Student: The target is a putative resolvase from Photobacterium, and the site spans helices, strands and a loop. The binder is a nanobody, numbered sequentially rather than by an antibody scheme.

Target sequence: MKIYIYARVSTKKQADRGLSIDAQVENAINMARMSHQREPDGVFIDMGVSGSVELAERPEGGQLFNIADDGDVIIAVKLDRLFRDTVDGLLTANELVLDRGVQIITGDFGELDIHSPMRKFLFTQALAMAEFERAKAVERTQDVKRKQSRSGAYCGGYVPIGKEVIEQDGKRMLVDDEDAEHMLQIMTDLRQIRGLSYRAIEHAMLEEHGYTVSYKTVERQLKARGIE

Starting nanobody: QVQLVESGGGLVQAGGSLRLSCAASGSISRIILMGWYRQAPGKERELVAAITSGGSTDYADSVKGRFTISRDNAKNTVYLQMNSLKPEDTAVYYCNFWVISEGGGRLTVNNYWGKGTPVTVSS

Tutor: Every structure and outcome here is predicted, and none comes from measurement.

Student: Binder Leu33 rests against target Glu26 and Ile29, and binder Ile100 against Asp22. Can L33S/I100L be regarded as beneficial for engaging the target?

Tutor: Yes, it is predicted to help, and both replacements are kept. Ser33 hydrogen-bonds to target Arg33, while Leu100 only grazes target Ile21, Asp22 and Ile45. Binder Tyr37 gains a hydrogen bond to the target's Glu39 backbone. These polar contacts may explain the gain.

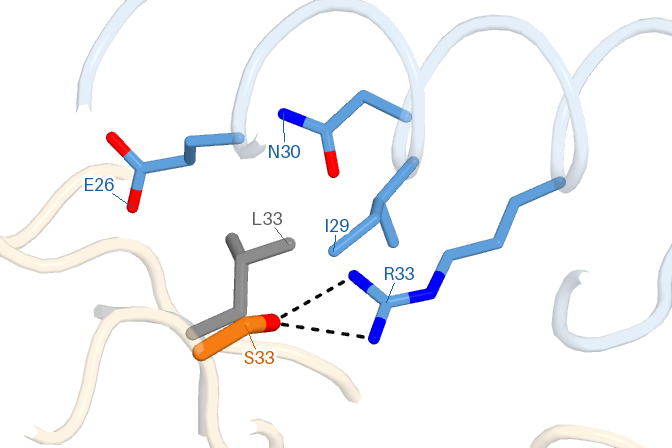
L33S beside target Glu26, Ile29, Asn30 and Arg33, with the old side chain gray, the new one orange and target residues blue. Only one of the repeated predictions is pictured each time, with dashes for its possible hydrogen bonds; only those that persist from model to model count as bonds in the text.

Student: In CDR2, Ser53 hydrogen-bonds to target Glu26, and Asp58 has no steady partner. Might the S53N/D58N variant be expected to bind more poorly?

Tutor: No, it should bind better, and it becomes the best design so far. Asn53 hardly reaches Glu26, but binder Gly54 gains a backbone hydrogen bond to it. Asn58 brushes target Asn30, Arg33 and Met34. Shedding a negative charge may suit this rather acidic site.

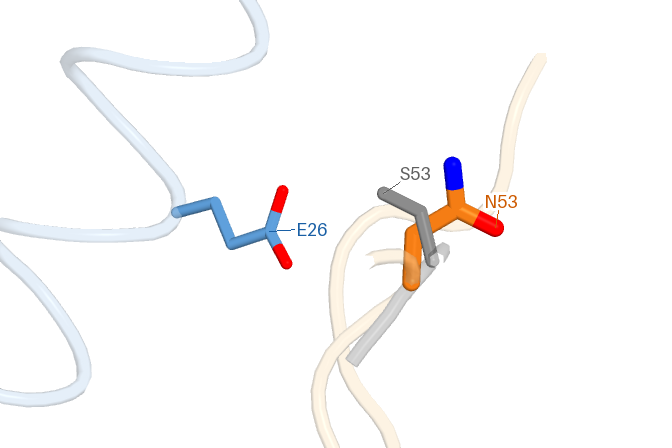
S53N beside target Glu26.

Student: Binder Ser33 bonds to target Arg33. In CDR3, Val99 has no steady contact, and Leu107 lies on target Ile21, Ile45 and Met47. What happens to binding with S33L/V99T/L107R?

Tutor: Predicted binding gets far weaker, so the variant is dropped. No reliable complex emerges, though losing a hydroxyl and putting charge on a hydrophobic patch could both hurt.

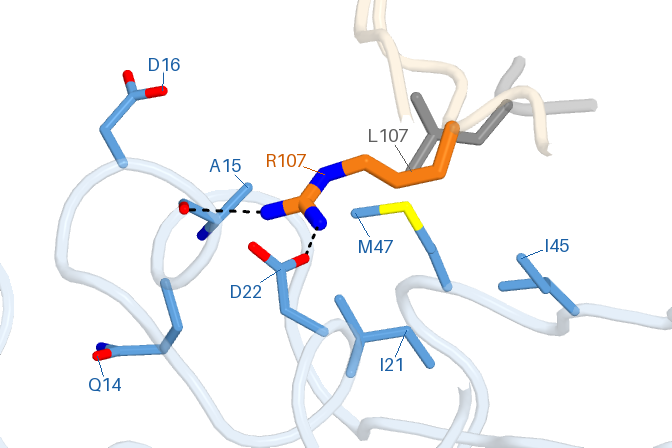
L107R with target Ile21, Asp22, Ile45 and Met47.

Student: Binder Asn58 skims target Asn30, Arg33 and Met34, and Leu107 covers that patch. How does N58Y/L107R alter recognition?

Tutor: Modelled recognition worsens, and neither replacement stays. Tyr58 only brushes target Arg33, Met34 and Gln37. Arg107 keeps target Ile21 and Met47 and forms a salt bridge with Asp22, but loses Ile45. The bridge may not repay the cost of drawing a charge out of water.

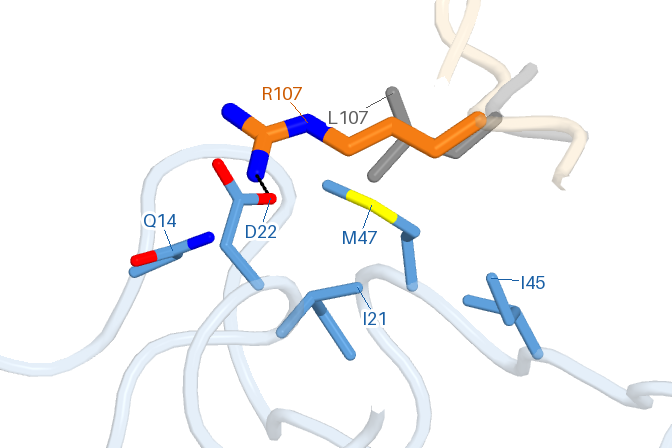
L107R among target Gln14, Ile21, Asp22, Ile45 and Met47.

Student: Arg30 in CDR1 forms a salt bridge with target Asp22. Binder Ser56 grazes target Asn30, and binder Asn111 grazes Glu39. Can R30Y/S56T/N111L be considered beneficial?

Tutor: Yes, a benefit is predicted, and all three carry forward. Tyr30 both hydrogen-bonds to Asp22 and lies against it, Leu111 settles against Glu39, and Thr56 still grazes Asn30. Binder Leu47 gains target Gln37, although packing on target Asp22, Glu39 and Ile45 is lost elsewhere. The fit of Tyr30 and Leu111 plausibly outweighs those losses.

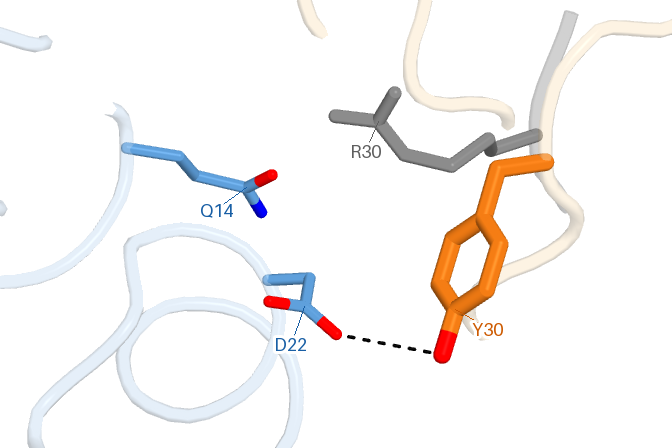
R30Y beside target Gln14 and Asp22.

Student: In CDR2, Ala50 touches target Arg33, and Gly54 has its backbone bond to Glu26. Might A50W/G54S bind more poorly?

Tutor: No, similar binding is expected, and the best design so far stands. Trp50 hydrogen-bonds to target Asn30 and contacts Arg33 and Met34. However, binder positions 52 and 54 lose their bonds to Glu26, while Asn53 gains one. Gains and losses may cancel.

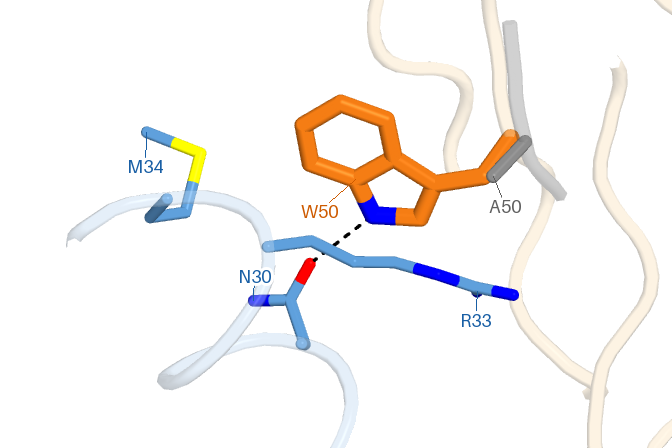
A50W with target Asn30, Arg33 and Met34.

Student: Trp98 in CDR3 sits against target Ile29, Pro40 and Val43 and hydrogen-bonds to Glu39, which binder Leu111 also touches. What happens if we go with W98T/L111R?

Tutor: Computed binding becomes much weaker, with no dependable placement of the nanobody. Threonine probably cannot fill the space of tryptophan's rings, though Arg111 may share the blame.

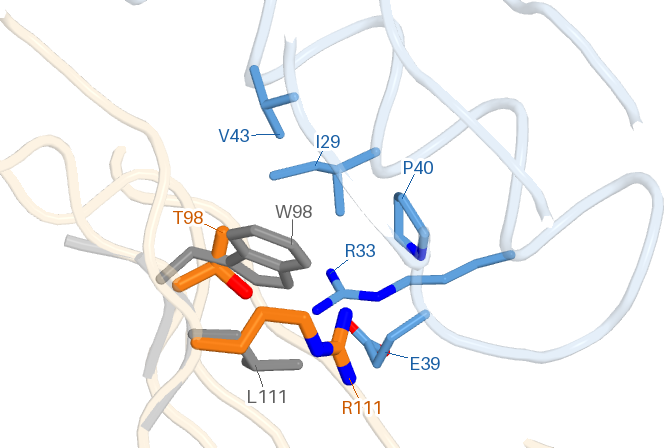
W98T/L111R laid onto the earlier pose, with target Ile29, Glu39, Pro40 and Val43.

Student: Binder Thr52 and Gly54 both hydrogen-bond to target Glu26. How does T52S/G54Q alter recognition?

Tutor: Predicted recognition is essentially unchanged, so neither is adopted. Both bonds survive, which may be why. Gln54 also touches target Glu26 and Leu206 and bonds to Thr212, without evident benefit.

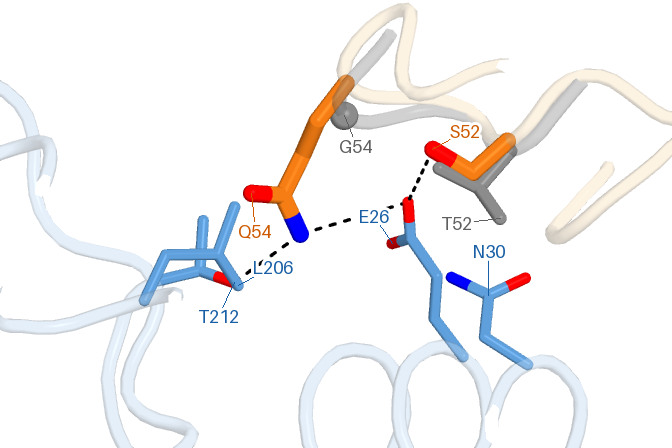
T52S/G54Q with target Glu26, Asn30, Leu206 and Thr212, the old binder laid onto the new pose.

Student: Binder Met34 grazes target Arg33, binder Thr52 bonds to Glu26, and Trp98 spans target Ile29, Glu39, Pro40 and Val43. Can M34E/T52Q/W98K be regarded as beneficial?

Tutor: No, it is predicted to be severely detrimental. There is no trustworthy complex to inspect. Losing Trp98 is again a suspect, but it is not isolated.

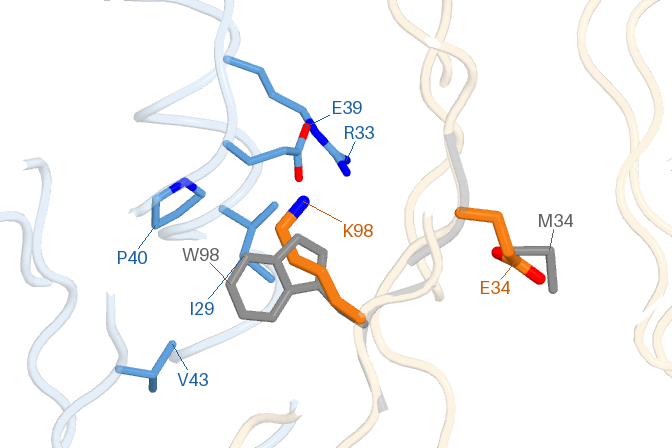
M34E/W98K laid onto the earlier pose, with target Ile29, Arg33, Glu39, Pro40 and Val43.

Student: In CDR3, Asn96 lightly touches target Arg33 and Glu39, and Leu107 rests on target Ile21 and Met47. Might N96R/L107M bind more poorly?

Tutor: Yes, far poorer binding is expected, and the binding geometry is uncertain. Since methionine is a mild exchange for leucine, crowding or repulsion between Arg96 and target Arg33 is one guess.

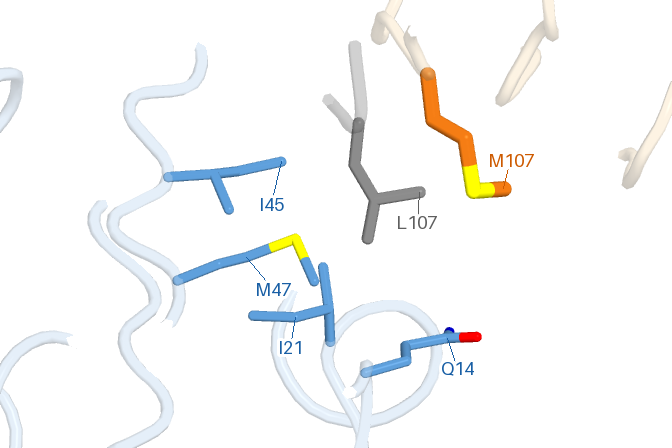
L107M laid onto the earlier pose, with target Ile21, Ile45 and Met47.

Student: Binder Ala50 meets target Arg33, and Leu111 meets target Glu39. What happens to binding with A50M/L111G?

Tutor: It is predicted to weaken greatly, leaving no credible pose. An earlier variant tolerates tryptophan at position 50, so suspicion leans toward Gly111, which removes a side chain and may loosen CDR3.

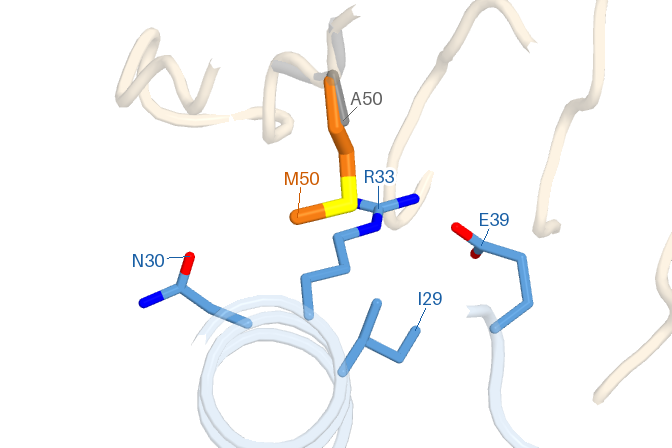
A50M laid onto the earlier pose, with target Ile29, Asn30, Arg33 and Glu39.

Student: Binder Ser33 bonds to target Arg33, and Leu100 now rests on target Asp22. How does S33L/L100E alter recognition?

Tutor: Recognition worsens in the prediction, and the nanobody shifts. Leu33 regains target Glu26 and Ile29 but forfeits the bond to Arg33. Glu100 puts a negative charge close to Asp22, so repulsion probably contributes.

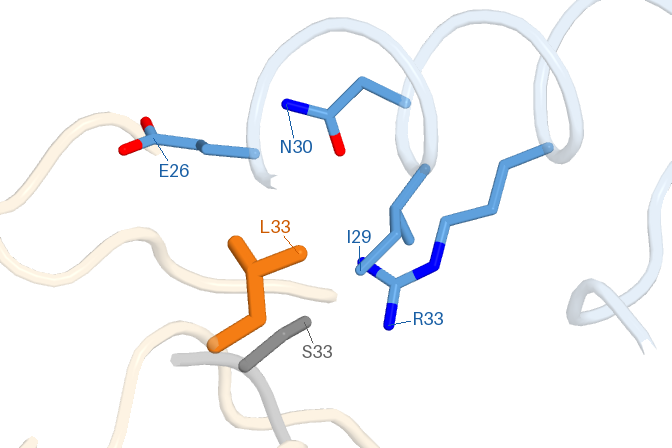
S33L beside target Glu26, Ile29, Asn30 and Arg33.

Student: Binder Leu100 and Leu111 lie against target Asp22 and Glu39, respectively. Can L100F/L111K be counted as beneficial?

Tutor: No, the predicted effect is strongly detrimental, and no reliable contacts are available to explain it. Lysine near a glutamate sounds attractive, but neither variant with a positive charge at position 111 fares well.

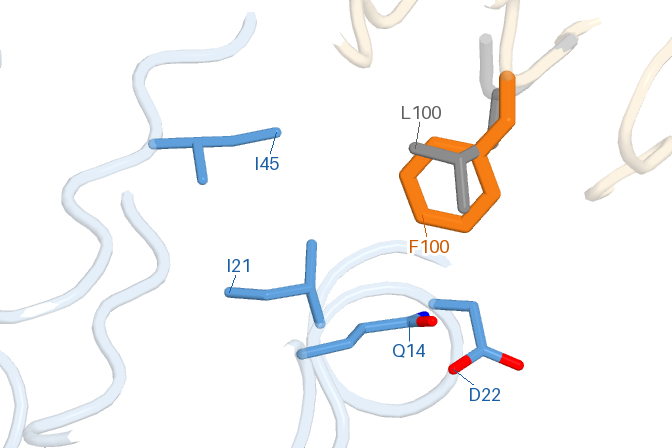
L100F laid onto the earlier pose, with target Ile21, Asp22 and Ile45.

Student: Ile32 in CDR1 contacts target Val25 and Glu26. Binder Arg106 forms a salt bridge with target Glu60, and Leu107 covers target Ile21 and Met47. Might I32R/R106K/L107Y bind more poorly?

Tutor: Yes, poorer binding is expected. Arg32 forms salt bridges with target Asp22 and Glu26, and Tyr107 adds contacts with Asp22 and Ile45. Yet Lys106 loses Glu60, and binder Thr52 and Gly54 lose their bonds to Glu26. The new interactions may be displacing more useful ones.

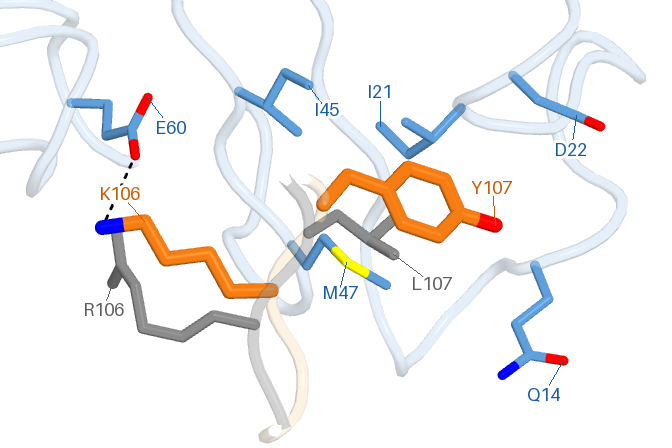
R106K/L107Y with target Ile21, Asp22, Ile45, Met47 and Glu60.

Student: Binder Asn58 still skims target Asn30, Arg33 and Met34, with Leu107 on target Ile21 and Met47. What happens if we go with N58L/L107R?

Tutor: Modelled binding gets weaker. Leu58 settles against Arg33 and Met34, while Arg107 pairs with target Asp22 and keeps Met47 but loses Ile21. Every Arg107 variant falls behind, suggesting that this patch dislikes the charge.

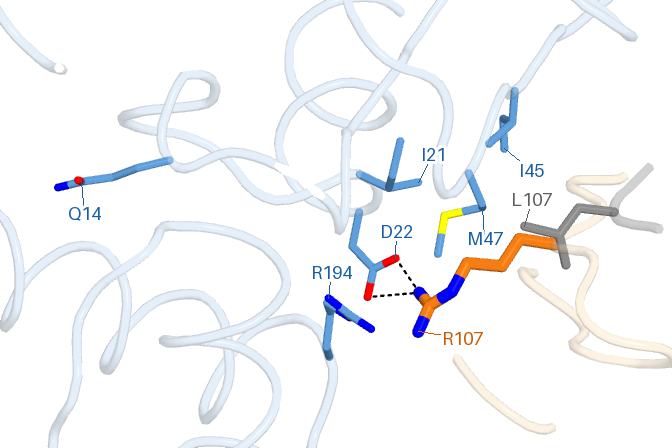
L107R near target Ile21, Asp22, Ile45 and Met47.

Student: Binder Ile32 lies on target Val25 and Glu26, and Ser33 bonds to target Arg33. How does I32V/S33V alter recognition?

Tutor: Predicted recognition worsens sharply, and no convincing complex forms. Shorter reach at position 32 and the missing hydroxyl at 33 are possible causes.

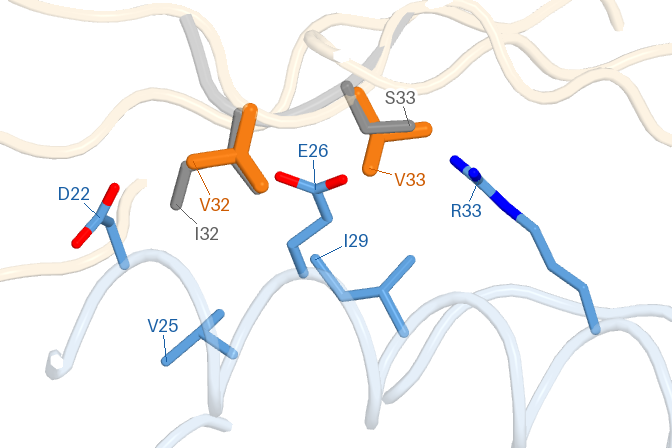
I32V/S33V laid onto the earlier pose, with target Val25, Glu26, Ile29 and Arg33.

Student: Which design is best overall?

Tutor: The one carrying R30Y/L33S/S53N/S56T/D58N/I100L/N111L. It is predicted to bind far better than the start, with a confidently modelled interface.

Its sequence: QVQLVESGGGLVQAGGSLRLSCAASGSISYIISMGWYRQAPGKERELVAAITNGGTTNYADSVKGRFTISRDNAKNTVYLQMNSLKPEDTAVYYCNFWVLSEGGGRLTVNLYWGKGTPVTVSS

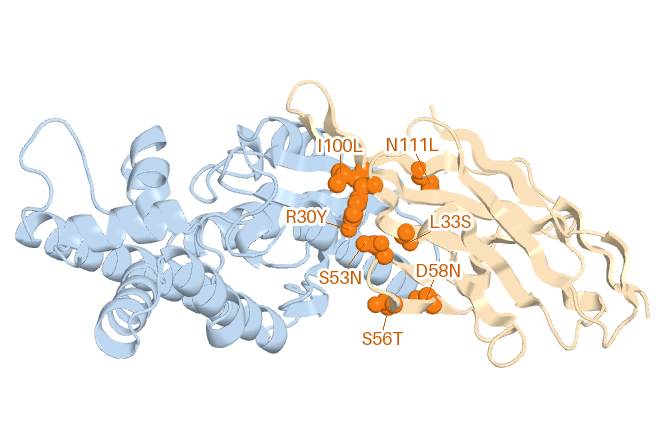
The final complex, with the target pale blue, the binder pale orange and side chains that differ from the start as orange spheres.

Student: What does this target want from a binder?

Tutor: The predictions favor hydrophobic CDR3 side chains: Trp98 on target Ile29, Pro40 and Val43, Leu107 on Ile21 and Met47, and Val109 on Val25 and Val43. They also favor uncharged partners for most of the site's acids. Binder Tyr30 and Leu100 meet target Asp22; binder Ile32, a small hydroxyl side chain at 52 and the backbone at 54 meet Glu26; and binder Tyr37, Trp98, Leu111 and Trp113 surround Glu39. Small, polar Ser33 bonds to target Arg33, which binder Leu47 and Ala50 also touch, and Arg106 pairs with target Glu60.

They disfavor variants that remove Trp98, Ser33, Leu107 or Leu111, or put an acid beside target Asp22, and extra salt bridges are no guarantee of improvement. Because the replacements always come in groups, each single-position preference remains an inference.